# Reading a nanobody interface against a bacterial toxin

The target, a bacterial toxin or one domain of it: MKPFAWRPEKNAQLLAERRLCFEAVVVAIEAGDLLDVLEHPNPQRYPGQRILVVRLHGYIHLVPMIETEEHLFLKTIIPSRKANRVYNPSTPPGPES

The starting binder, a nanobody: EVQLQASGGGLVQPGGSLRLSCAASGISLRYVVPSWYRQAPGKQREVVATILGNGKTNYQDSVEGRFTISRDMAKNTVYLQMNSLKPEDTAVYFCNAIDLLGTNNDYWGQGTQVTVSS

Predicted structure:
Amino acid sequence: MKPFAWRPEKNAQLLAERRLCFEAVVVAIEAGDLLDVLEHPNPQRYPGQRILVVRLHGYIHLVPMIETEEHLFLKTIIPSRKANRVYNPSTPPGPES
Amino acid sequence: EVQLQASGGGLVQPGGSLRLSCAASGISLRYVVPSWYRQAPGKQREVVATILGNGKTNYQDSVEGRFTISRDMAKNTVYLQMNSLKPEDTAVYFCNAIDLLGTNNDYWGQGTQVTVSS
């Protein structure tokens, strides 16, 4: 498997604004929390791009990725309600307030 | 325009089998996560089976071992093979598709009736 890469400025932005980072994505993948890989729905605008479906901190995130010659390049990290509903069935909440 | 066309329902005796089909047009199954739902009279619509992009499948407990979801990417079609049918499987069955990155609502097909009775 090619090594992962990303833009350091994007990683710093994700950490500062959303408490997310690409290192956590890599750790999750290595721990078996890569749940799916989908093709990008707009291949004309984003040729060769794929979407990683990753569990991070108990919630499902979409991670757009492109494979280059040398790397698996991670573009961003997007929390997703739709994906969380499908990939992360919740435990029914108990009686609480 | 995205359309999902479900078919293959009918009347069958307990223990029998049916195969439902859901043909998609206007969107490729490569980009969506399809599921089968069912709704019995007076009950809420419930998920029966889902097939993920990597081919892994999830089933409602009451159908696991009896139903199989599958897909054919060349035909852009999702299937539900239903074996060992029981009267409690009687419902209208719907196919659904979710575009995870899209802002649109889920896509829904029209239902196909499945009736299991002696």

Numbering runs sequentially along each chain, without an antibody scheme. Every structure and binding effect here is computed, not observed.

The binder's CDR3 sits between the target's strands and a helix. Binder Leu100 contacts target Leu38, Leu62, Lys82, Ala83 and Tyr87, while binder Leu101 meets target His40, Pro41, Ile51 and Leu62. CDR1 lies along target Glu39 to Pro43, and CDR2 hydrogen-bonds to target Leu35 and Asp36. Each mutant is made from the best design so far, called the baseline, and compared with it.

## Y31F+L52V

Q: Does Y31F+L52V leave binding intact?

A: No, it impairs predicted binding, so the baseline stays. In CDR1, Tyr31 spans target Glu39, His40, Pro41 and Pro43, whereas Phe31 keeps only Pro41. Val52 in CDR2 still meets target Tyr87. The missing hydroxyl may matter, though the replacements are not tested separately.

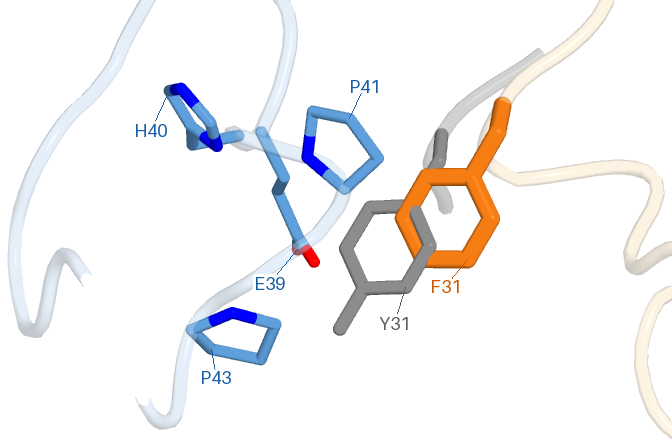
Y31F beside target Glu39, His40, Pro41 and Pro43, with the old side chain gray, the new one orange and target residues blue. Here and below, any dashes link polar atoms that lie close in one sampled model; the text follows the consensus of the predictions, so the two can differ.

## G53A+D106E

Q: Suppose we swap in G53A+D106E. Is that an upgrade?

A: No, the prediction is a wash, and neither is kept. Ala53 preserves the backbone hydrogen bond to target Asp36, and Glu106 in CDR3 preserves the salt bridge to target Arg85. Binder Asp99 and Gly102 lose backbone bonds to target Lys82 at no evident net cost.

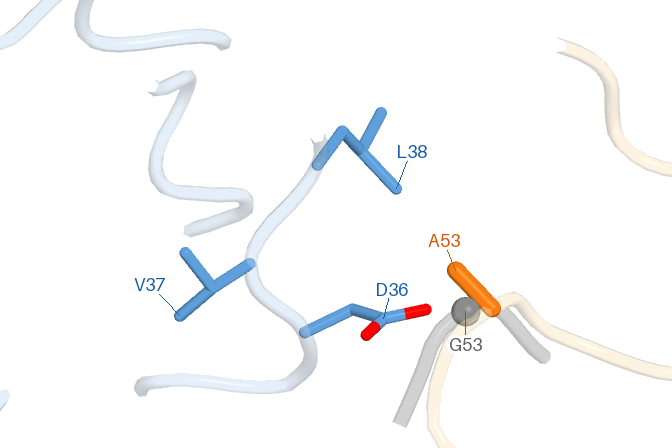
G53A with target Asp36, Val37 and Leu38.

## L52F+L100Y+G102L

Q: Is L52F+L100Y+G102L tolerated without loss of affinity?

A: No, predicted affinity falls, and the mutant is dropped. Phe52 adds target Val86, but Tyr100 loses target Tyr87. Leu102 trades a backbone bond to target Lys82 for contact with Pro41. The binder shifts, breaking its Arg30 salt bridge to target Glu39.

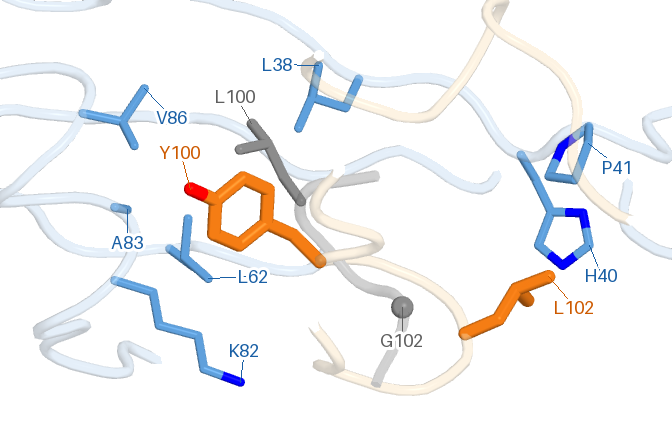
L100Y and G102L with target Leu38, Pro41, Leu62, Lys82 and Ala83.

## G53N+L101F+G102T

Q: True or false: G53N+L101F+G102T binds less tightly than the baseline.

A: True, as modelled, so the baseline stands. Asn53 adds a hydrogen bond to the target's Val37 backbone. Phe101 gains target Leu38, Glu39, Gln49 and Arg50 but leaves Pro41 and Leu62. Thr102 touches target Pro41 instead of bonding to Lys82, and binder Arg30 again loses its salt bridge. New contacts alone do not guarantee improvement.

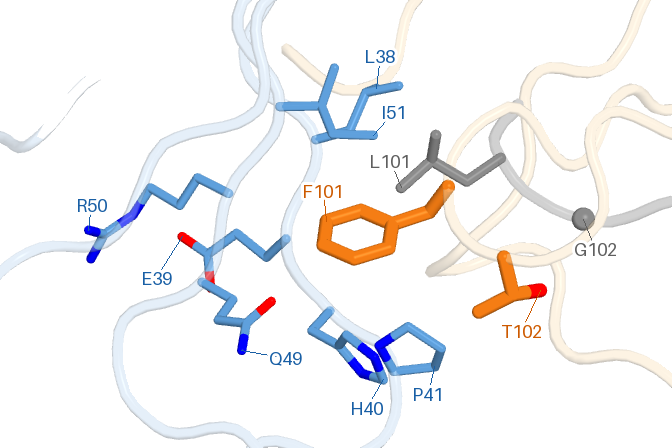
L101F and G102T with target Leu38 to Pro41 and Gln49 to Ile51.

## L52F+N58K

Q: Is the interaction likely to be reinforced by L52F+N58K?

A: Yes, it is predicted to strengthen, and this becomes the baseline. Leu52 touches only target Tyr87, while the broader Phe52 covers Val86 too, plausibly burying more nonpolar helix surface. Lys58 in CDR2 grazes target Val86, where Asn58 has no lasting contact. Binder Val33 also reaches target Tyr87.

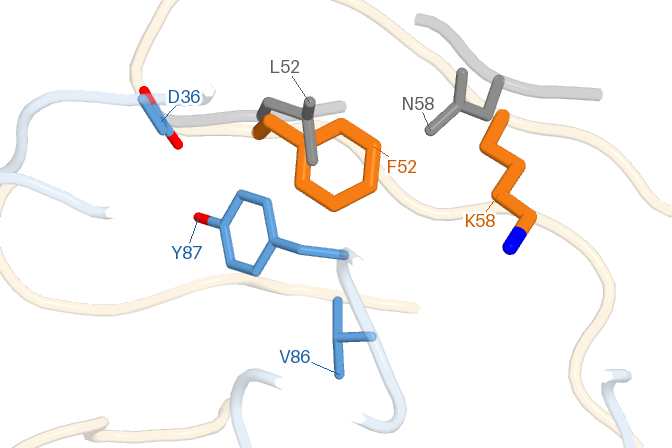
L52F and N58K with target Asp36, Val86 and Tyr87.

## I98P+T103R

Q: With I98P+T103R, would the binder hold on more firmly?

A: No, less firmly in the model, so neither is kept. In CDR3, Ile98 rests on target Lys82 and Val86, but Pro98 only brushes Lys82, as do both Thr103 and Arg103. Binder Leu100 loses target Leu38 and Leu62, suggesting a disturbed loop.

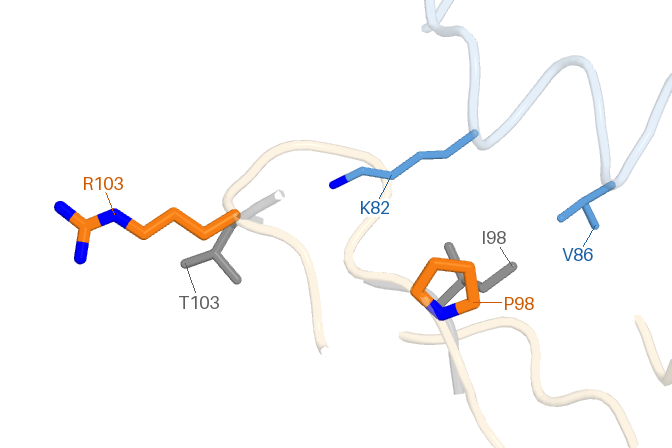
I98P and T103R with target Lys82 and Val86.

## R30K+V33S+L101R

Q: Does R30K+V33S+L101R leave binding intact?

A: No, predicted binding suffers badly, and the baseline stays. In the baseline, Arg30 pairs with target Glu39, Val33 meets Tyr87, and Leu101 lies against His40, Ile51 and Leu62. The mutant cannot be placed reliably, so contacts offer no explanation. Burying arginine in a largely nonpolar patch is one plausible cost.

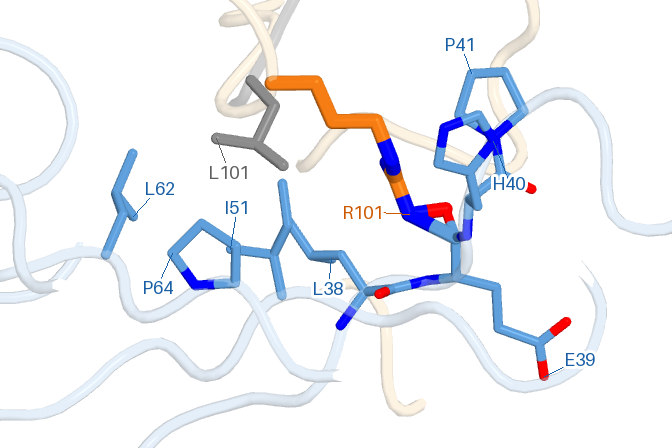
L101R with target His40, Ile51 and Leu62.

## D99G+L100K+T103N

Q: Suppose we introduce D99G+L100K+T103N. Would binding benefit?

A: No, it is a steep predicted downgrade and is discarded. Again, no trustworthy placement emerges. Lys100 would bring charge into the greasy pocket beside target Leu38 and Leu62. Gly99 may loosen the loop where Asp99 touches target Pro41, while Asn103 replaces a marginal contact.

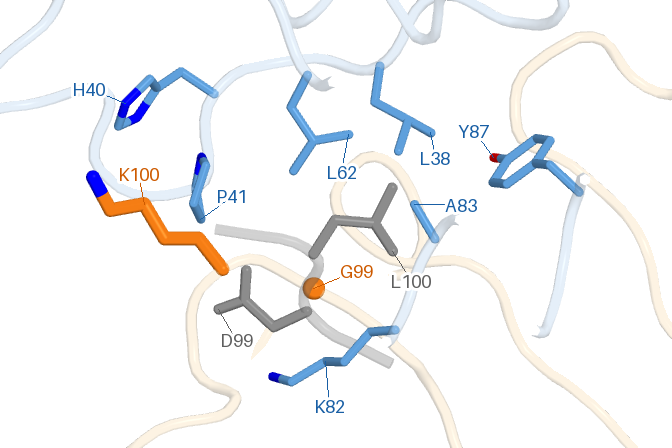
L100K and D99G, laid onto the baseline's pose, with target Leu38, Pro41, Leu62 and Lys82.

## Y31D+F52L

Q: Is Y31D+F52L tolerated without loss of affinity?

A: No, computed affinity drops sharply, and the baseline holds. Asp31 keeps only target Pro41 and brings negative charge near Glu39, whose salt bridge to binder Arg30 disappears. Leu52 gives up target Val86. Both replacements remove an aromatic surface, and both may contribute.

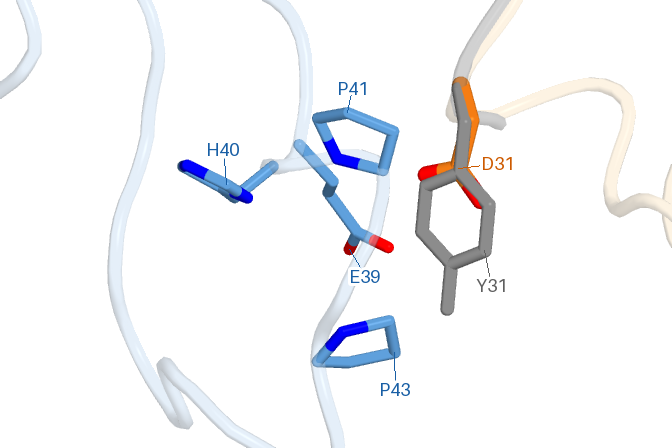
Y31D with target Glu39, His40, Pro41 and Pro43.

## D99S+L100F+L101F

Q: True or false: D99S+L100F+L101F weakens binding.

A: False; predicted binding is roughly equal, and the baseline stays. Phe100 retains all of Leu100's partners, so the pocket seems to accept a ring. Phe101 keeps target Ile51 and gains Pro41 but loses His40 and Leu62. Ser99 gives up Asp99's contacts with target Pro41 and Lys82.

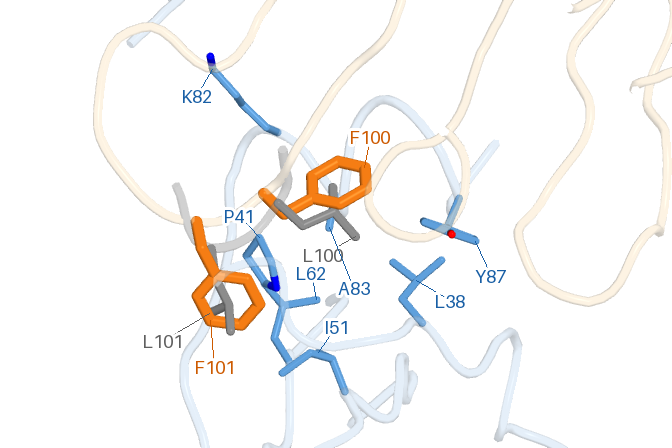
L100F and L101F with target Leu38, Pro41, Ile51, Leu62 and Tyr87.

## V33I+I98R+D106N

Q: Is V33I+I98R+D106N likely to reinforce the interaction?

A: No, it is predicted to undermine it severely, and is rejected. With no dependable structure, we can only infer why. Arg98 puts positive charge where isoleucine meets target Lys82, and Asn106 removes a nearby negative charge. Ile33 only modestly enlarges the valine facing target Tyr87.

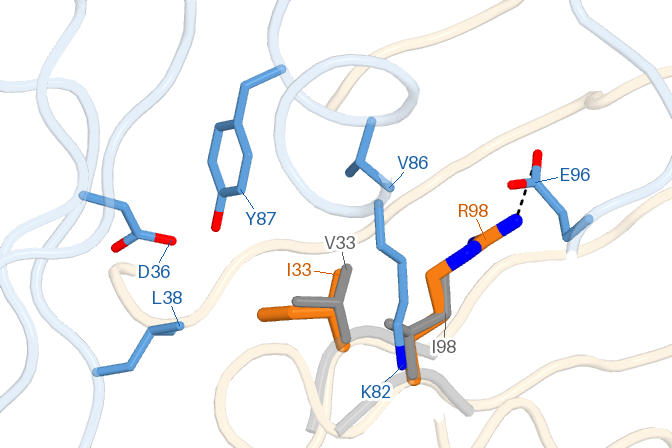
V33I and I98R with target Lys82, Val86 and Tyr87.

## V33L+T50W+I98S

Q: Would V33L+T50W+I98S give a firmer hold?

A: No, the modelled hold is much weaker, so the baseline remains. Leu33 still meets target Tyr87, and Trp50 in CDR2, like threonine, merely skims Val86. Ser98 loses target Val86 and most contact with Lys82. As with Pro98, binder Leu100 leaves target Leu38 and Leu62, hinting that Ile98 supports the loop.

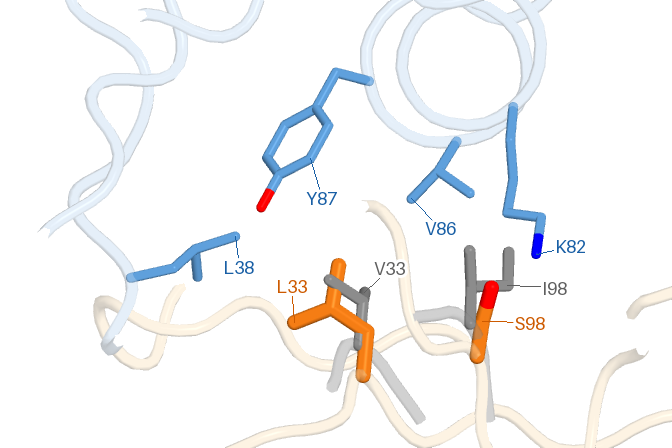
V33L and I98S with target Leu38, Lys82, Val86 and Tyr87.

## V33I+G53A

Q: Does V33I+G53A leave binding intact?

A: Yes, and it improves predicted binding, giving a new baseline. Ile33 exchanges valine's contact with target Tyr87 for light touches on Leu38, Val86 and Tyr87. Ala53 keeps the backbone bond to target Asp36. The added carbons may fill small gaps, but the contacts do not clearly explain the gain.

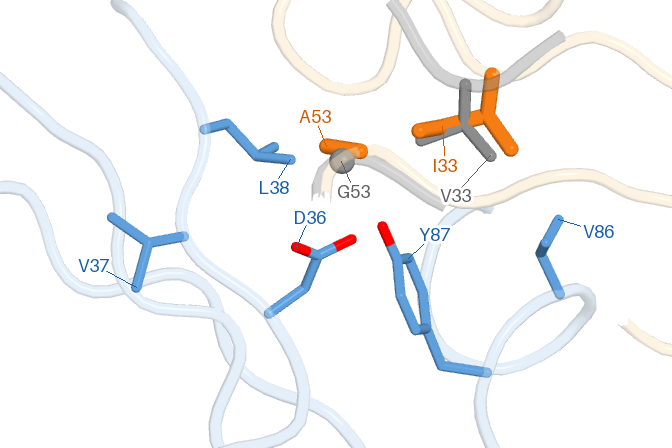
G53A and V33I with target Asp36, Leu38, Val86 and Tyr87.

## T50W+K58Y

Q: Suppose we try T50W+K58Y. Is that an upgrade?

A: No, a large predicted downgrade, and neither is kept. Trp50 now leans on target Val86 and Pro92, while Tyr58 leaves Val86 to brush Thr91 and Pro92. The contacts do not account for the loss, though two bulky rings may crowd this edge.

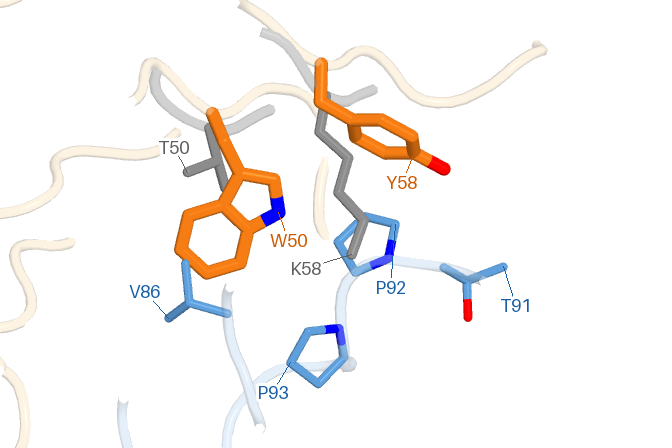
K58Y and T50W with target Val86, Thr91 and Pro92.

## T50N+L100Y

Q: Is T50N+L100Y tolerated without loss of affinity?

A: No, affinity is predicted to decline, so the baseline stands. Asn50 gains closer contact with target Val86, but Tyr100 loses target Lys82, Ala83 and Tyr87, keeping only Leu38. Since phenylalanine fits here, tyrosine's hydroxyl is the suspect.

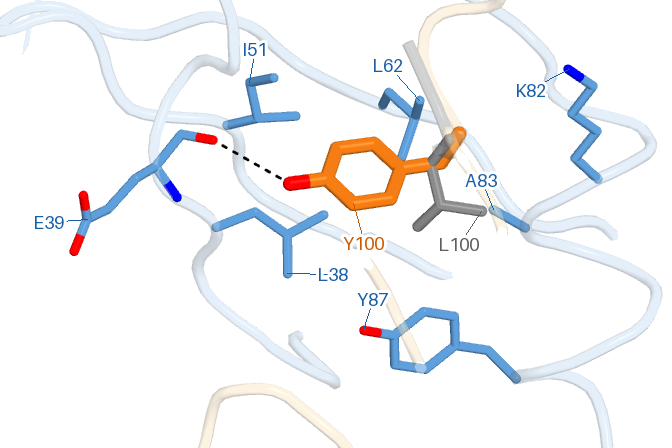
L100Y with target Leu38, Lys82, Ala83 and Tyr87.

## L100F+L101F+D106E

Q: True or false: L100F+L101F+D106E binds less tightly than the baseline.

A: False; it is predicted to bind more tightly and becomes the baseline. Phe100 keeps leucine's partners and regains target Leu62. Phe101 adds target Leu38, Glu39 and Arg50 to His40, Pro41 and Ile51. Glu106 maintains the bridge to target Arg85. The same rings alongside D99S give no predicted gain on the earlier baseline, so context seems to matter.

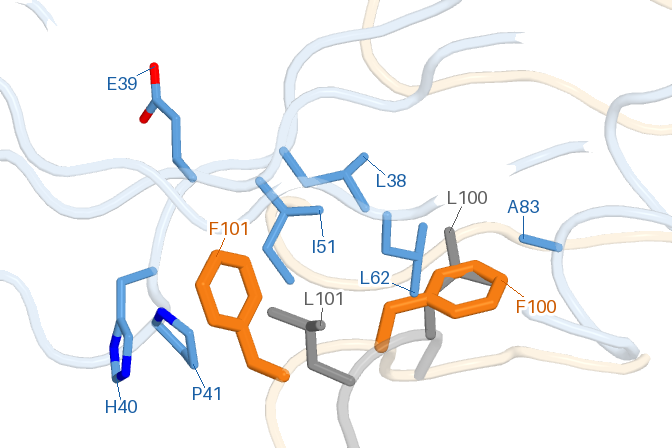
L100F and L101F with target Leu38, His40, Pro41, Ile51 and Leu62.

## L29I+G102L+N104D

Q: Is the interaction likely to be reinforced by L29I+G102L+N104D?

A: Yes, reinforcement is predicted, and all three carry forward. Asp104 in CDR3 keeps asparagine's backbone bond to target Lys82 and adds a salt bridge. Leu102 reaches target Pro41, whereas Gly102 now has no lasting contact. Neither residue at CDR1 position 29 engages the target. Charge pairing and added packing could both help.

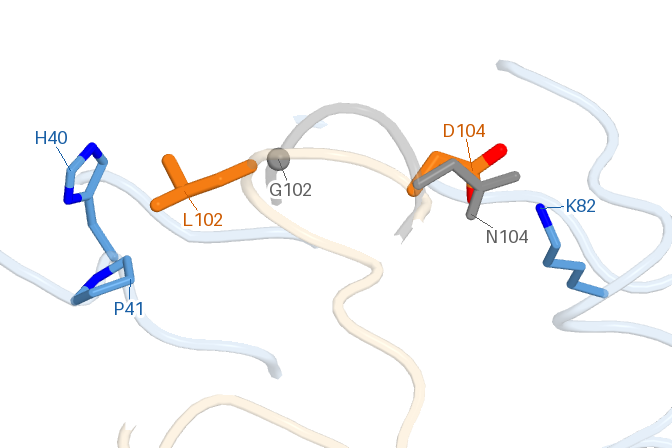
N104D and G102L with target His40, Pro41 and Lys82.

## F52Y+A53S

Q: With F52Y+A53S, would the binder hold on more firmly?

A: No, about as firmly in the model, so the baseline stays. Tyr52 and Ser53 keep the old contacts and add hydrogen bonds to the target backbone at Val86 and Val37, respectively. Binder Lys58, however, loses its own bond to Val86. New hydrogen bonds may simply replace those made with water.

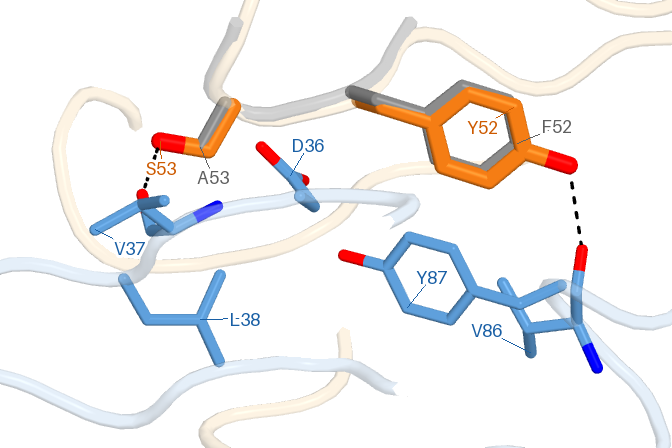
F52Y and A53S with target Asp36, Val37, Val86 and Tyr87.

## What this target wants

The best design is the baseline reached with L29I+G102L+N104D: EVQLQASGGGLVQPGGSLRLSCAASGISIRYVIPSWYRQAPGKQREVVATIFANGKTKYQDSVEGRFTISRDMAKNTVYLQMNSLKPEDTAVYFCNAIDFFLTDNEYWGQGTQVTVSS

It is predicted to bind far better than the start, with a confidently modelled interface.

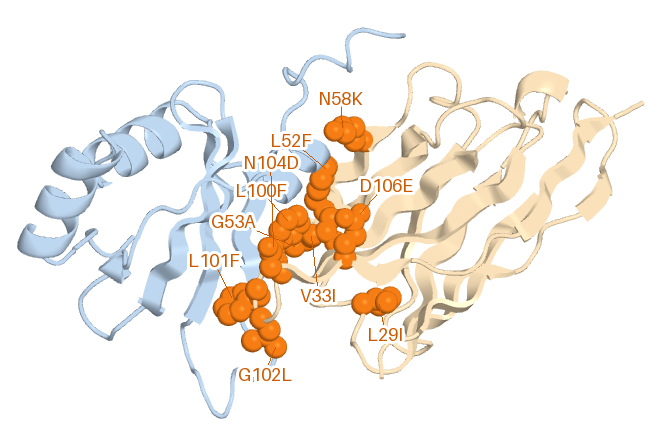
The final complex, with the target pale blue, the binder pale orange and side chains that differ from the start as orange spheres.

Because replacements come in groups, the preferences for single positions are inferences. The predictions favor a nonpolar CDR3 core. Binder Phe100 sits among target Leu38, Leu62, Ala83 and Tyr87, and binder Phe101 spreads over target Leu38 to Pro41 and Gln49 to Ile51, with binder Ile98 and Leu102 on either side.

Around that core, they favor binder Tyr31 along target Glu39 to Pro41, Ile33 nearby, and an aromatic ring at 52 over target Val86 and Tyr87. Acidic binder residues at 104 and 106 complement target Lys82 and Arg85. Binder Ala53 and Asn54 hydrogen-bond to target Asp36, binder Lys58 to the target's Val86 backbone, and framework Tyr37 to target Arg85.

The predictions argue against positive charge at binder positions 98, 100 and 101, tyrosine at 100, tryptophan at 50, and giving up Tyr31 or Ile98.